The target was the polyketide synthase CurG from Streptomycetaceae, or possibly one domain of it: MHHALIVARIARSPAQDIAGVFAASDPGELRHLVGVTQRSLFQFGDVYMHFIEAGAGPGPRIAKVTGHPEFVDISRKLEAYVSPYDPQTWRSPRDAMGRCFYHWERD

The starting binder was a nanobody, numbered sequentially like the target: QWQLVESGGGLVQAGGSLRLSCTASGFTFSDFPMGWYRQTAGNEREWVAFISIGGTPYYADSVKGRFTISRDNAKNTVYLQMNSLKPEDTAVYYCAAISVYPPRISWGQGTPVTVSS

Folding the sequences together gives this model.
């Protein structure tokens, strides 16, 4: 299993609009193409946190799907609500990912 | 600081070809899917083609089979090869860098394409 935590700013509320975008997409084909098994969205003040769990081998799938029109459409819908956490230093989607520095898991 | 600069537009007769280029700077080009949109006066921008970070292309139905999107990460450049051009392809063509996590779309200034009958 692969995990990612995307951290950004939430510039507008309410969180329900953001949840609606993913609720419309997650039952569909795009989620299956990426292999997402869990998605959770969190807000703390003006901080947006997006946790993703995906199955094995996500690198080639992500590399393929990141230009998919439905994937891009999510970006167009969310752009009004969510923005890079620090726009001055953000040069890559990777700069929005939380650094995992401890992991424990029960077998 | 981010720049996307399109080139290669112009006037061409129907049935002709053009190759558009978009050179990027100020961000990690290879980490972004790239795209081309087009816009006619009084209308919203219409997507034309996207290319994933892994090089997988996606096309709007109206251009499939005639247009080819490609990228050269060493040159920070995305291309749109437009063949068998029709008058309805007349538009201003925009390059875009796309992020979903977090969402952001960054636009070039556009390059006009006119296809005469």
């Amino acid at each position: 299993m692969h995990h990612a935590l995307i951290v950004a700013r939430i510039a507008r509320s309410p969180a329900q609009d953001i949840a609606g975008v993913f609720a419309a997409s997650d039952p569909g084909e795009l989620r299956h193409l990426v292999g997402v098994t869990q998605r959770s969205l969190f807000q703390f003040g003006d901080v947006y946190m997006h946790f993703i769990e995906a199955g094995a081998g996500p690198g080639p799938r992500i590399a393929k799907v990141t230009g998919h029109p439905e994937f891009v459409d999510i970006s167009r819908k969310l752009e009004a609500y969510v923005s890079p956490y620090d726009p001055q230093t953000w040069r890559s989607p990777r700069d929005a990912m939380g650094r995992c520095f401890y992991h424990w898991e029960r077998d | 600081q981010w720049q996307l600069v399109e080139s290669g537009g112009g006037l061409v007769q129907a049935g002709g070809s053009l190759r558009l280029s978009c050179t990027a700077s100020g961000f990690t080009f290879s980490d972004f899917p790239m795209g081309w949109y087009r816009q006619t006066a009084g209308n919203e921008r219409e997507w034309v083609a996207f290319i994933s970070i892994g090089g997988t292309p996606y096309y709007a139905d109206s251009v499939k089979g005639r247009f080819t999107i490609s990228r050269d990460n060493a040159k920070n450049t995305v291309y749109l090869q437009m063949n068998s051009l029709k008058p309805e392809d007349t538009a201003v063509y925009y390059c875009a860098a796309i992020s979903v996590y977090p969402p952001r779309i960054s636009w070039g200034q556009g390059t006009p394409v006119t296809v005469s009958s």

All structures and binding outcomes here are predictions, with no experimental measurements behind them.

The first mutant combined S52T and I98D. Binder S52, in CDR2, had hydrogen-bonded to the backbone of target A63 and K64, while I98, in CDR3, lay against target V72. Incorporating these mutations was predicted to reduce affinity, so the starting design remained the reference. T52 still touched target K64 but lacked the hydrogen bonds, perhaps because its extra methyl group misaligned the hydroxyl. D98 gained a hydrogen bond to target S75, apparently without compensating.

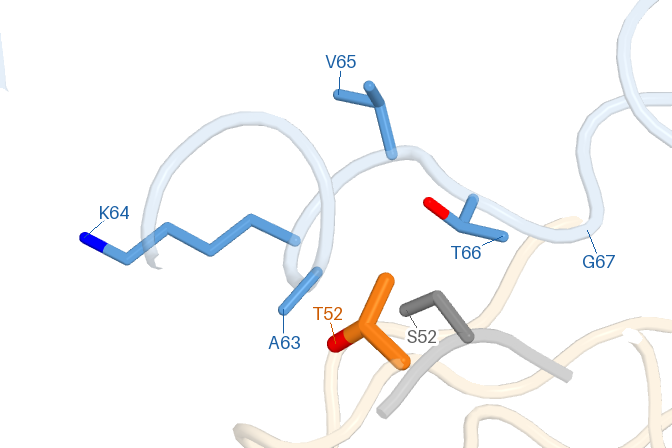
S52T beside target A63 to G67, with the old side chain gray, the new one orange and target residues blue. Here and below, any dashes link polar atoms that lie close in one sampled model; the description keeps to bonds found in a majority of the models.

P33L and I98Y replaced binder residues that had touched target T66 and V72, respectively. In predicted binding, this mutant underperformed the reference. The nanobody shifted, bringing L33 against target I62 and Y98 against target T66 and F71, while its F27 and F32 lost target R91. The larger side chains may not have fitted together in the original orientation.

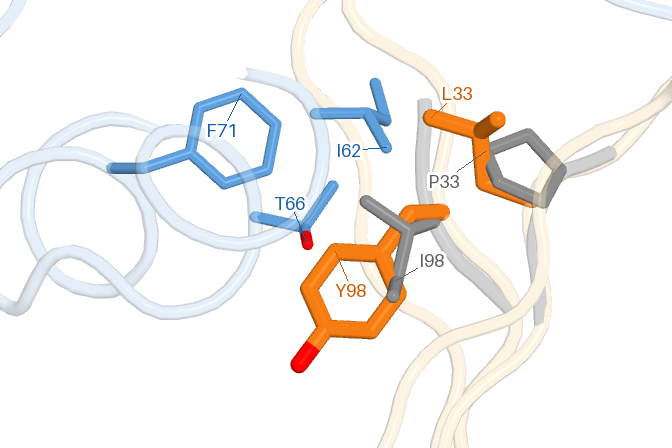
I98Y and P33L near target I62, T66 and F71, with the old binder superimposed on the new pose.

Y58Q was paired with I105N. Binder Y58 had covered target G67, H68 and P69 and hydrogen-bonded to the K64 backbone; I105 had contacted target R76 and E79. Following these mutations, the modelled complex showed impaired binding. N105 hydrogen-bonded to target E79 but lost R76, and Q58 retained only target G67. Glutamine probably could not replace the broad ring along this loop.

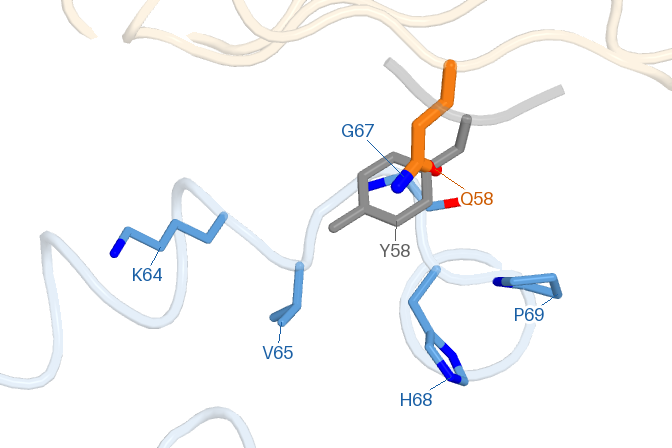
Y58Q beside target K64, G67, H68 and P69.

The next mutant carried P33L, Y101F and R104K. Binder P33 had touched target T66, and R104 had contacted target S75, P84 and W90. Y101 had occupied a pocket of target I6, F22, H50, I52 and F71, hydrogen-bonding to R39. Here the computed binding was stronger than that of the reference, and all three mutations were carried forward. L33 additionally reached target V72, and K104 kept target P84 and W90. F101 stayed in the pocket without the bond to target R39, suggesting that this largely nonpolar site did not need a hydroxyl, although no mutation could be credited alone.

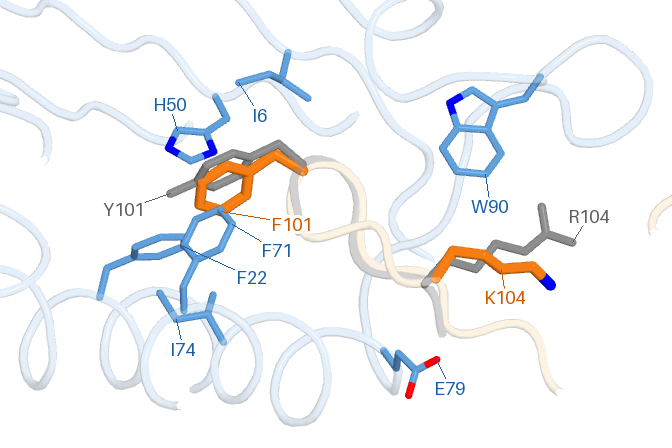
Y101F and R104K among target I6, F22, H50, F71, I74, E79 and W90.

Y58N and V100A shortened the binder's tyrosine on the target G67–P69 stretch and its valine against target F71, I74 and S75. With these mutations, recognition of the target was expected to deteriorate. N58 made only a hydrogen bond to the target G67 backbone, and A100 lost target I74. Reduced packing at both sites was a likely cause.

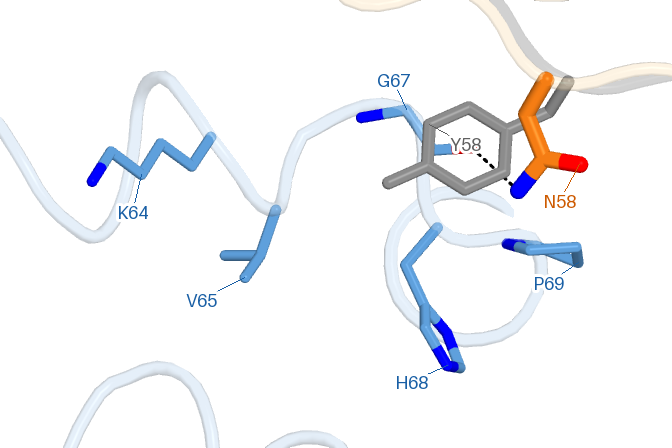
Y58N beside target K64, G67, H68 and P69.

I53T, T56I and V100L came together. Binder I53 had contacted target A63 and T66, T56 had touched target K64, and V100 had rested on the target helix bearing F71. Incorporating them left predicted affinity about the same, and the reference was retained. I56 kept target K64 and L100 met target T66 and F71, but T53 only grazed its neighbors and binder G54 lost its backbone hydrogen bond. Small gains and losses may have cancelled.

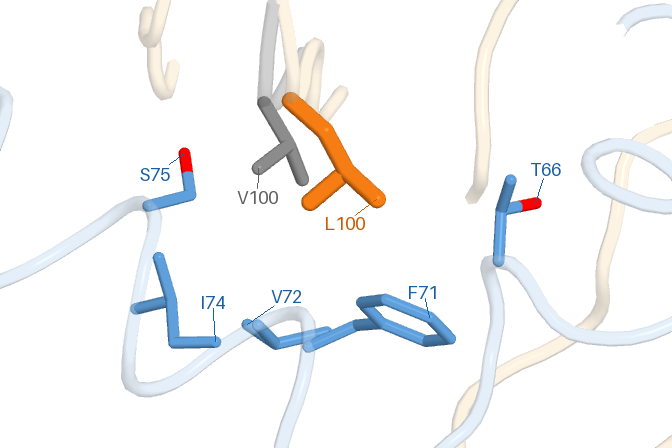
V100L near target T66, F71, I74 and S75.

G54L and I105T altered binder residues whose backbones had hydrogen-bonded to target A63 and E79, respectively. This mutant's modelled binding paralleled that of the reference, so neither mutation was kept. L54 traded its hydrogen bond for packing against target P60, A63 and K64, while T105 added a side-chain bond to target E79. The added contacts seemingly only balanced what was given up.

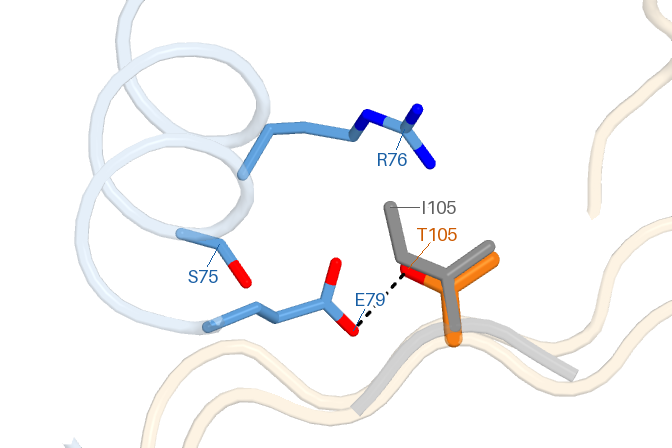
I105T beside target S75, R76 and E79.

F32Y, L33Q and P103D followed. Binder F32 had lain along target W90 to P93, L33 against target T66 and V72, and P103 among target S75, L78, E79 and V82. After these mutations, the complex showed severely impaired binding in the prediction. The nanobody could not be placed reliably, so new contacts could not explain the result. One possibility was that aspartate put a charge in a partly nonpolar site while removing proline's restraint on CDR3.

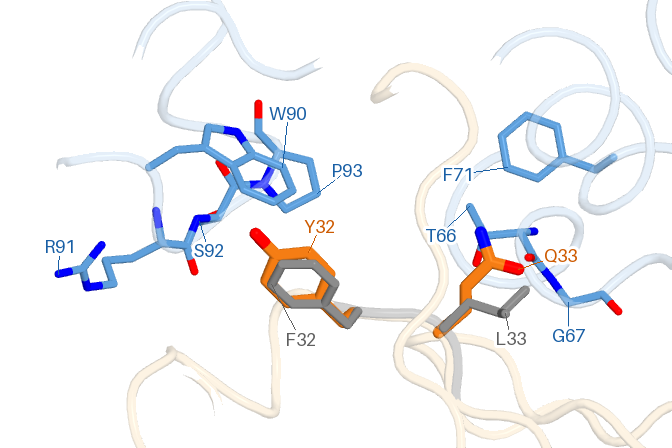
L33Q and F32Y, superimposed on the earlier design's pose, near target T66, F71 and W90 to P93.

Another mutant combined T28V, F50Y and I105D. Binder T28 had hydrogen-bonded to target R91, F50 had covered target G67, P69 and V72, and I105 had contacted target E79. Its computed binding was on par with that of the reference, which stayed in place. V28 preserved the bond between backbones, and Y50 kept the same partners. D105 brought a like charge close to target E79, a probable cost that extra packing by binder F101 and P102 may have offset.

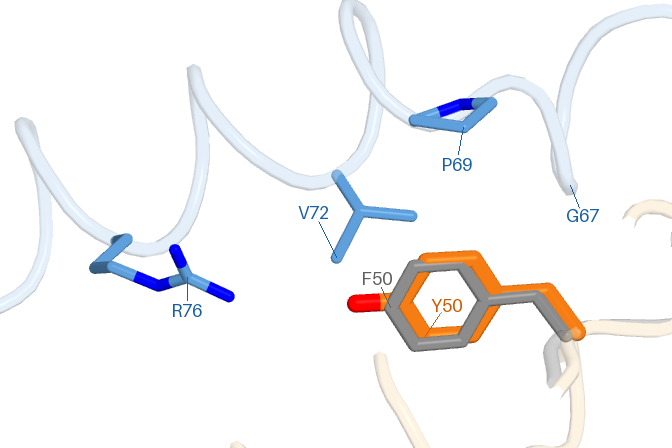
F50Y beside target G67, P69, V72 and R76.

S52N and I98N replaced the binder's serine at target A63 and K64 and its isoleucine at target V72. With this pair, recognition was predicted to worsen. N52 hydrogen-bonded to the target backbone, but nearby binder G54, T56 and Y58 lost contacts. N98 exchanged target V72 for a hydrogen bond to S75. The new polar interactions were probably worth less than the close fit they displaced.

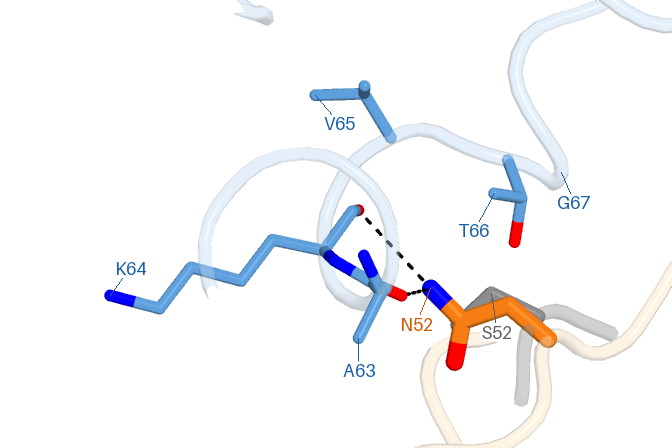
S52N beside target A63 to G67.

F50V, G54A and I98W were made together. Binder F50 had spanned target G67, P69 and V72, G54 had bonded to the target A63 backbone, and I98 had touched target V72. Incorporating these mutations sharply reduced predicted affinity. A54 kept its bond and W98 contacted target V72 and S75, but V50 reached only target G67. Losing the ring at binder position 50, adding bulk at 98, or both could have been responsible.

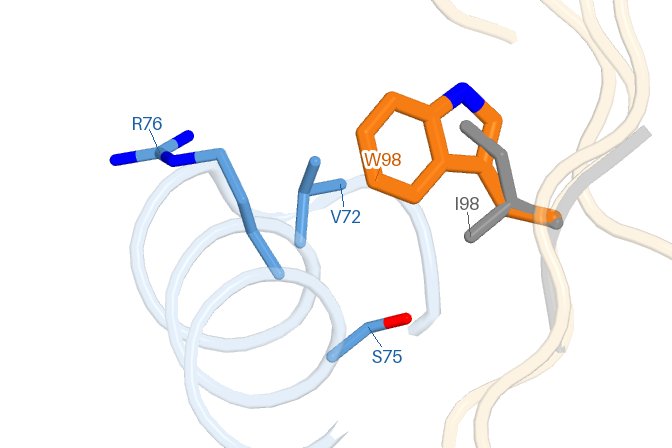
I98W beside target V72, S75 and R76.

V100N and I105H introduced polar groups where binder V100 had touched target F71, I74 and S75, and I105 had met target E79. The mutant outperformed the reference in modelled binding and replaced it. N100 stayed against target F71 while hydrogen-bonding to S75 and the T66 backbone. H105 lay against target R76 and added a side-chain bond to E79. Binder S52 also switched its backbone partners to target K64, T66 and G67. The pair plausibly helped by adding hydrogen bonds while retaining packing.

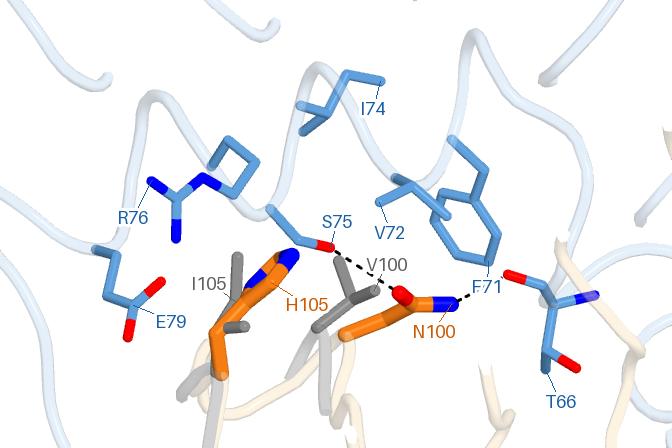
V100N and I105H among target T66, F71, S75, R76 and E79.

Y58K and F101Y changed the binder's ring along target G67 to P69 and its ring among target I6, F22, H50 and F71. Following these mutations, the complex was predicted to show greatly impaired binding. K58 touched only target G67. Y101 met target I6, H50 and I52, but lost F22 and F71 and did not recover the R39 bond. Because tyrosine had fitted this pocket earlier, removal of binder Y58 was a plausible contributor, though the effects were not separated.

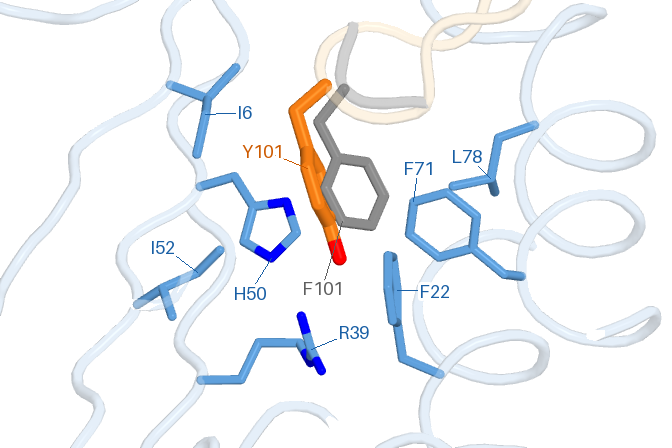
F101Y among target I6, F22, R39, H50, I52 and F71.

I98L, N100Y and F101L all fell in CDR3. Binder I98 had touched target V72, N100 had bridged target T66 and S75, and F101 had filled the pocket. In this case, computed binding was far weaker than that of the reference. L98 scarcely reached target V72, Y100 lay on the helix without the hydrogen bonds, and L101 lost target F22 and F71. An underfilled pocket and the missing polar bridge probably both contributed.

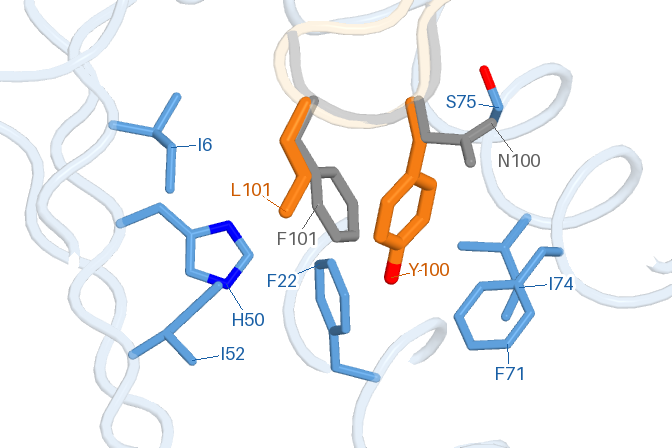
F101L and N100Y among target I6, F22, H50, F71, I74 and S75.

T28D was combined with S99H. Binder T28 had hydrogen-bonded to the target R91 backbone, and S99 had sat against target W90. With these mutations, recognition was expected to deteriorate markedly. No dependable arrangement of the complex emerged, leaving the cause uncertain. Aspartate lacks threonine's hydrogen-bond donor, and histidine may have been too large for the space beside target W90.

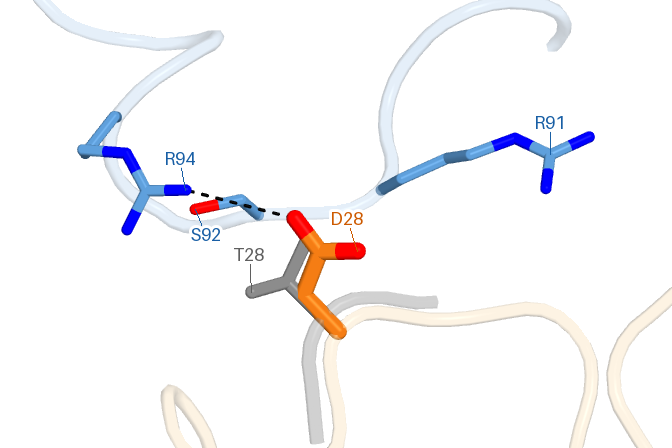
T28D near target R91, S92 and R94.

F27G and F101N removed the binder's rings against target R91 and inside the pocket, respectively. Incorporating them was predicted to lower affinity greatly. The binding geometry was again too uncertain for contacts to be read. A small polar amide would probably suit the pocket poorly, although glycine might also have loosened CDR1.

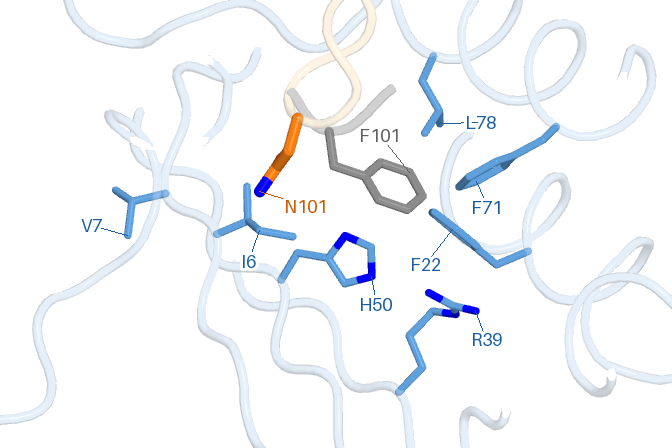
F101N, superimposed on the earlier design's pose, among target I6, F22, R39, H50 and F71.

L33A was paired with I53T. Binder L33 had touched target T66, G67 and V72, while I53 had lain against target A63 and T66, bonding to the latter through its backbone. The mutant's predicted binding surpassed that of the reference, and both mutations were kept. A33 retained only target T66, whereas T53 added hydrogen bonds to target T66 and the A63 backbone. I53T had formed neither bond in its earlier combination, so its fit may have depended on neighbors such as binder A33 or N100.

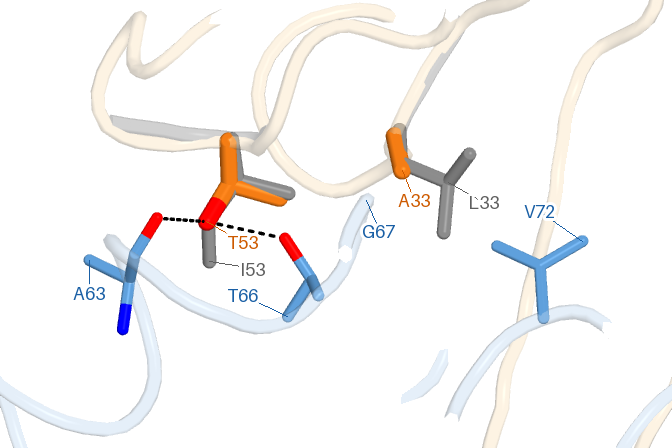
I53T and L33A beside target A63, T66, G67 and V72.

This was the best design overall, with far better predicted binding than the start. It carried P33A, I53T, V100N, Y101F, R104K and I105H: QWQLVESGGGLVQAGGSLRLSCTASGFTFSDFAMGWYRQTAGNEREWVAFISTGGTPYYADSVKGRFTISRDNAKNTVYLQMNSLKPEDTAVYYCAAISNFPPKHSWGQGTPVTVSS

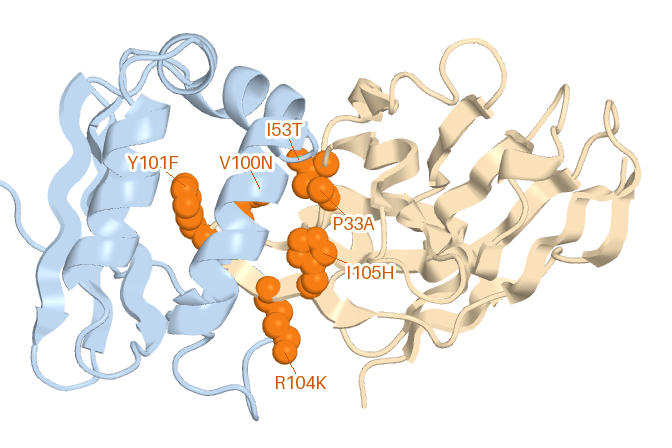
The final complex, with the target pale blue, the binder pale orange and side chains that differ from the start as orange spheres.

Taken together, the predictions favored an aromatic ring at binder position 101, phenylalanine in the best design, within the pocket of target I6, F22, H50, I52 and F71. Binder P102 and P103 packed nearby, while F50 and Y58 covered the target surface around G67 and P69. In CDR1, F27, T28 and F32 held the target W90–P93 segment, and D31 formed a salt bridge with target R94.

Around this core, the predictions favored polar side chains that could both pack and hydrogen-bond: small hydroxyl residues at binder 52 and 53 for target A63 to G67, asparagine at 100 between target T66 and S75, and histidine at 105 beside target E79. Isoleucine suited binder position 98, and alanine sufficed at 33. The predictions disfavored mutants that removed the rings at binder 50, 58 or 101, enlarged S52 or S99, or replaced I98 or P103. Because every mutant carried several mutations, these preferences applied most securely to the combinations tested.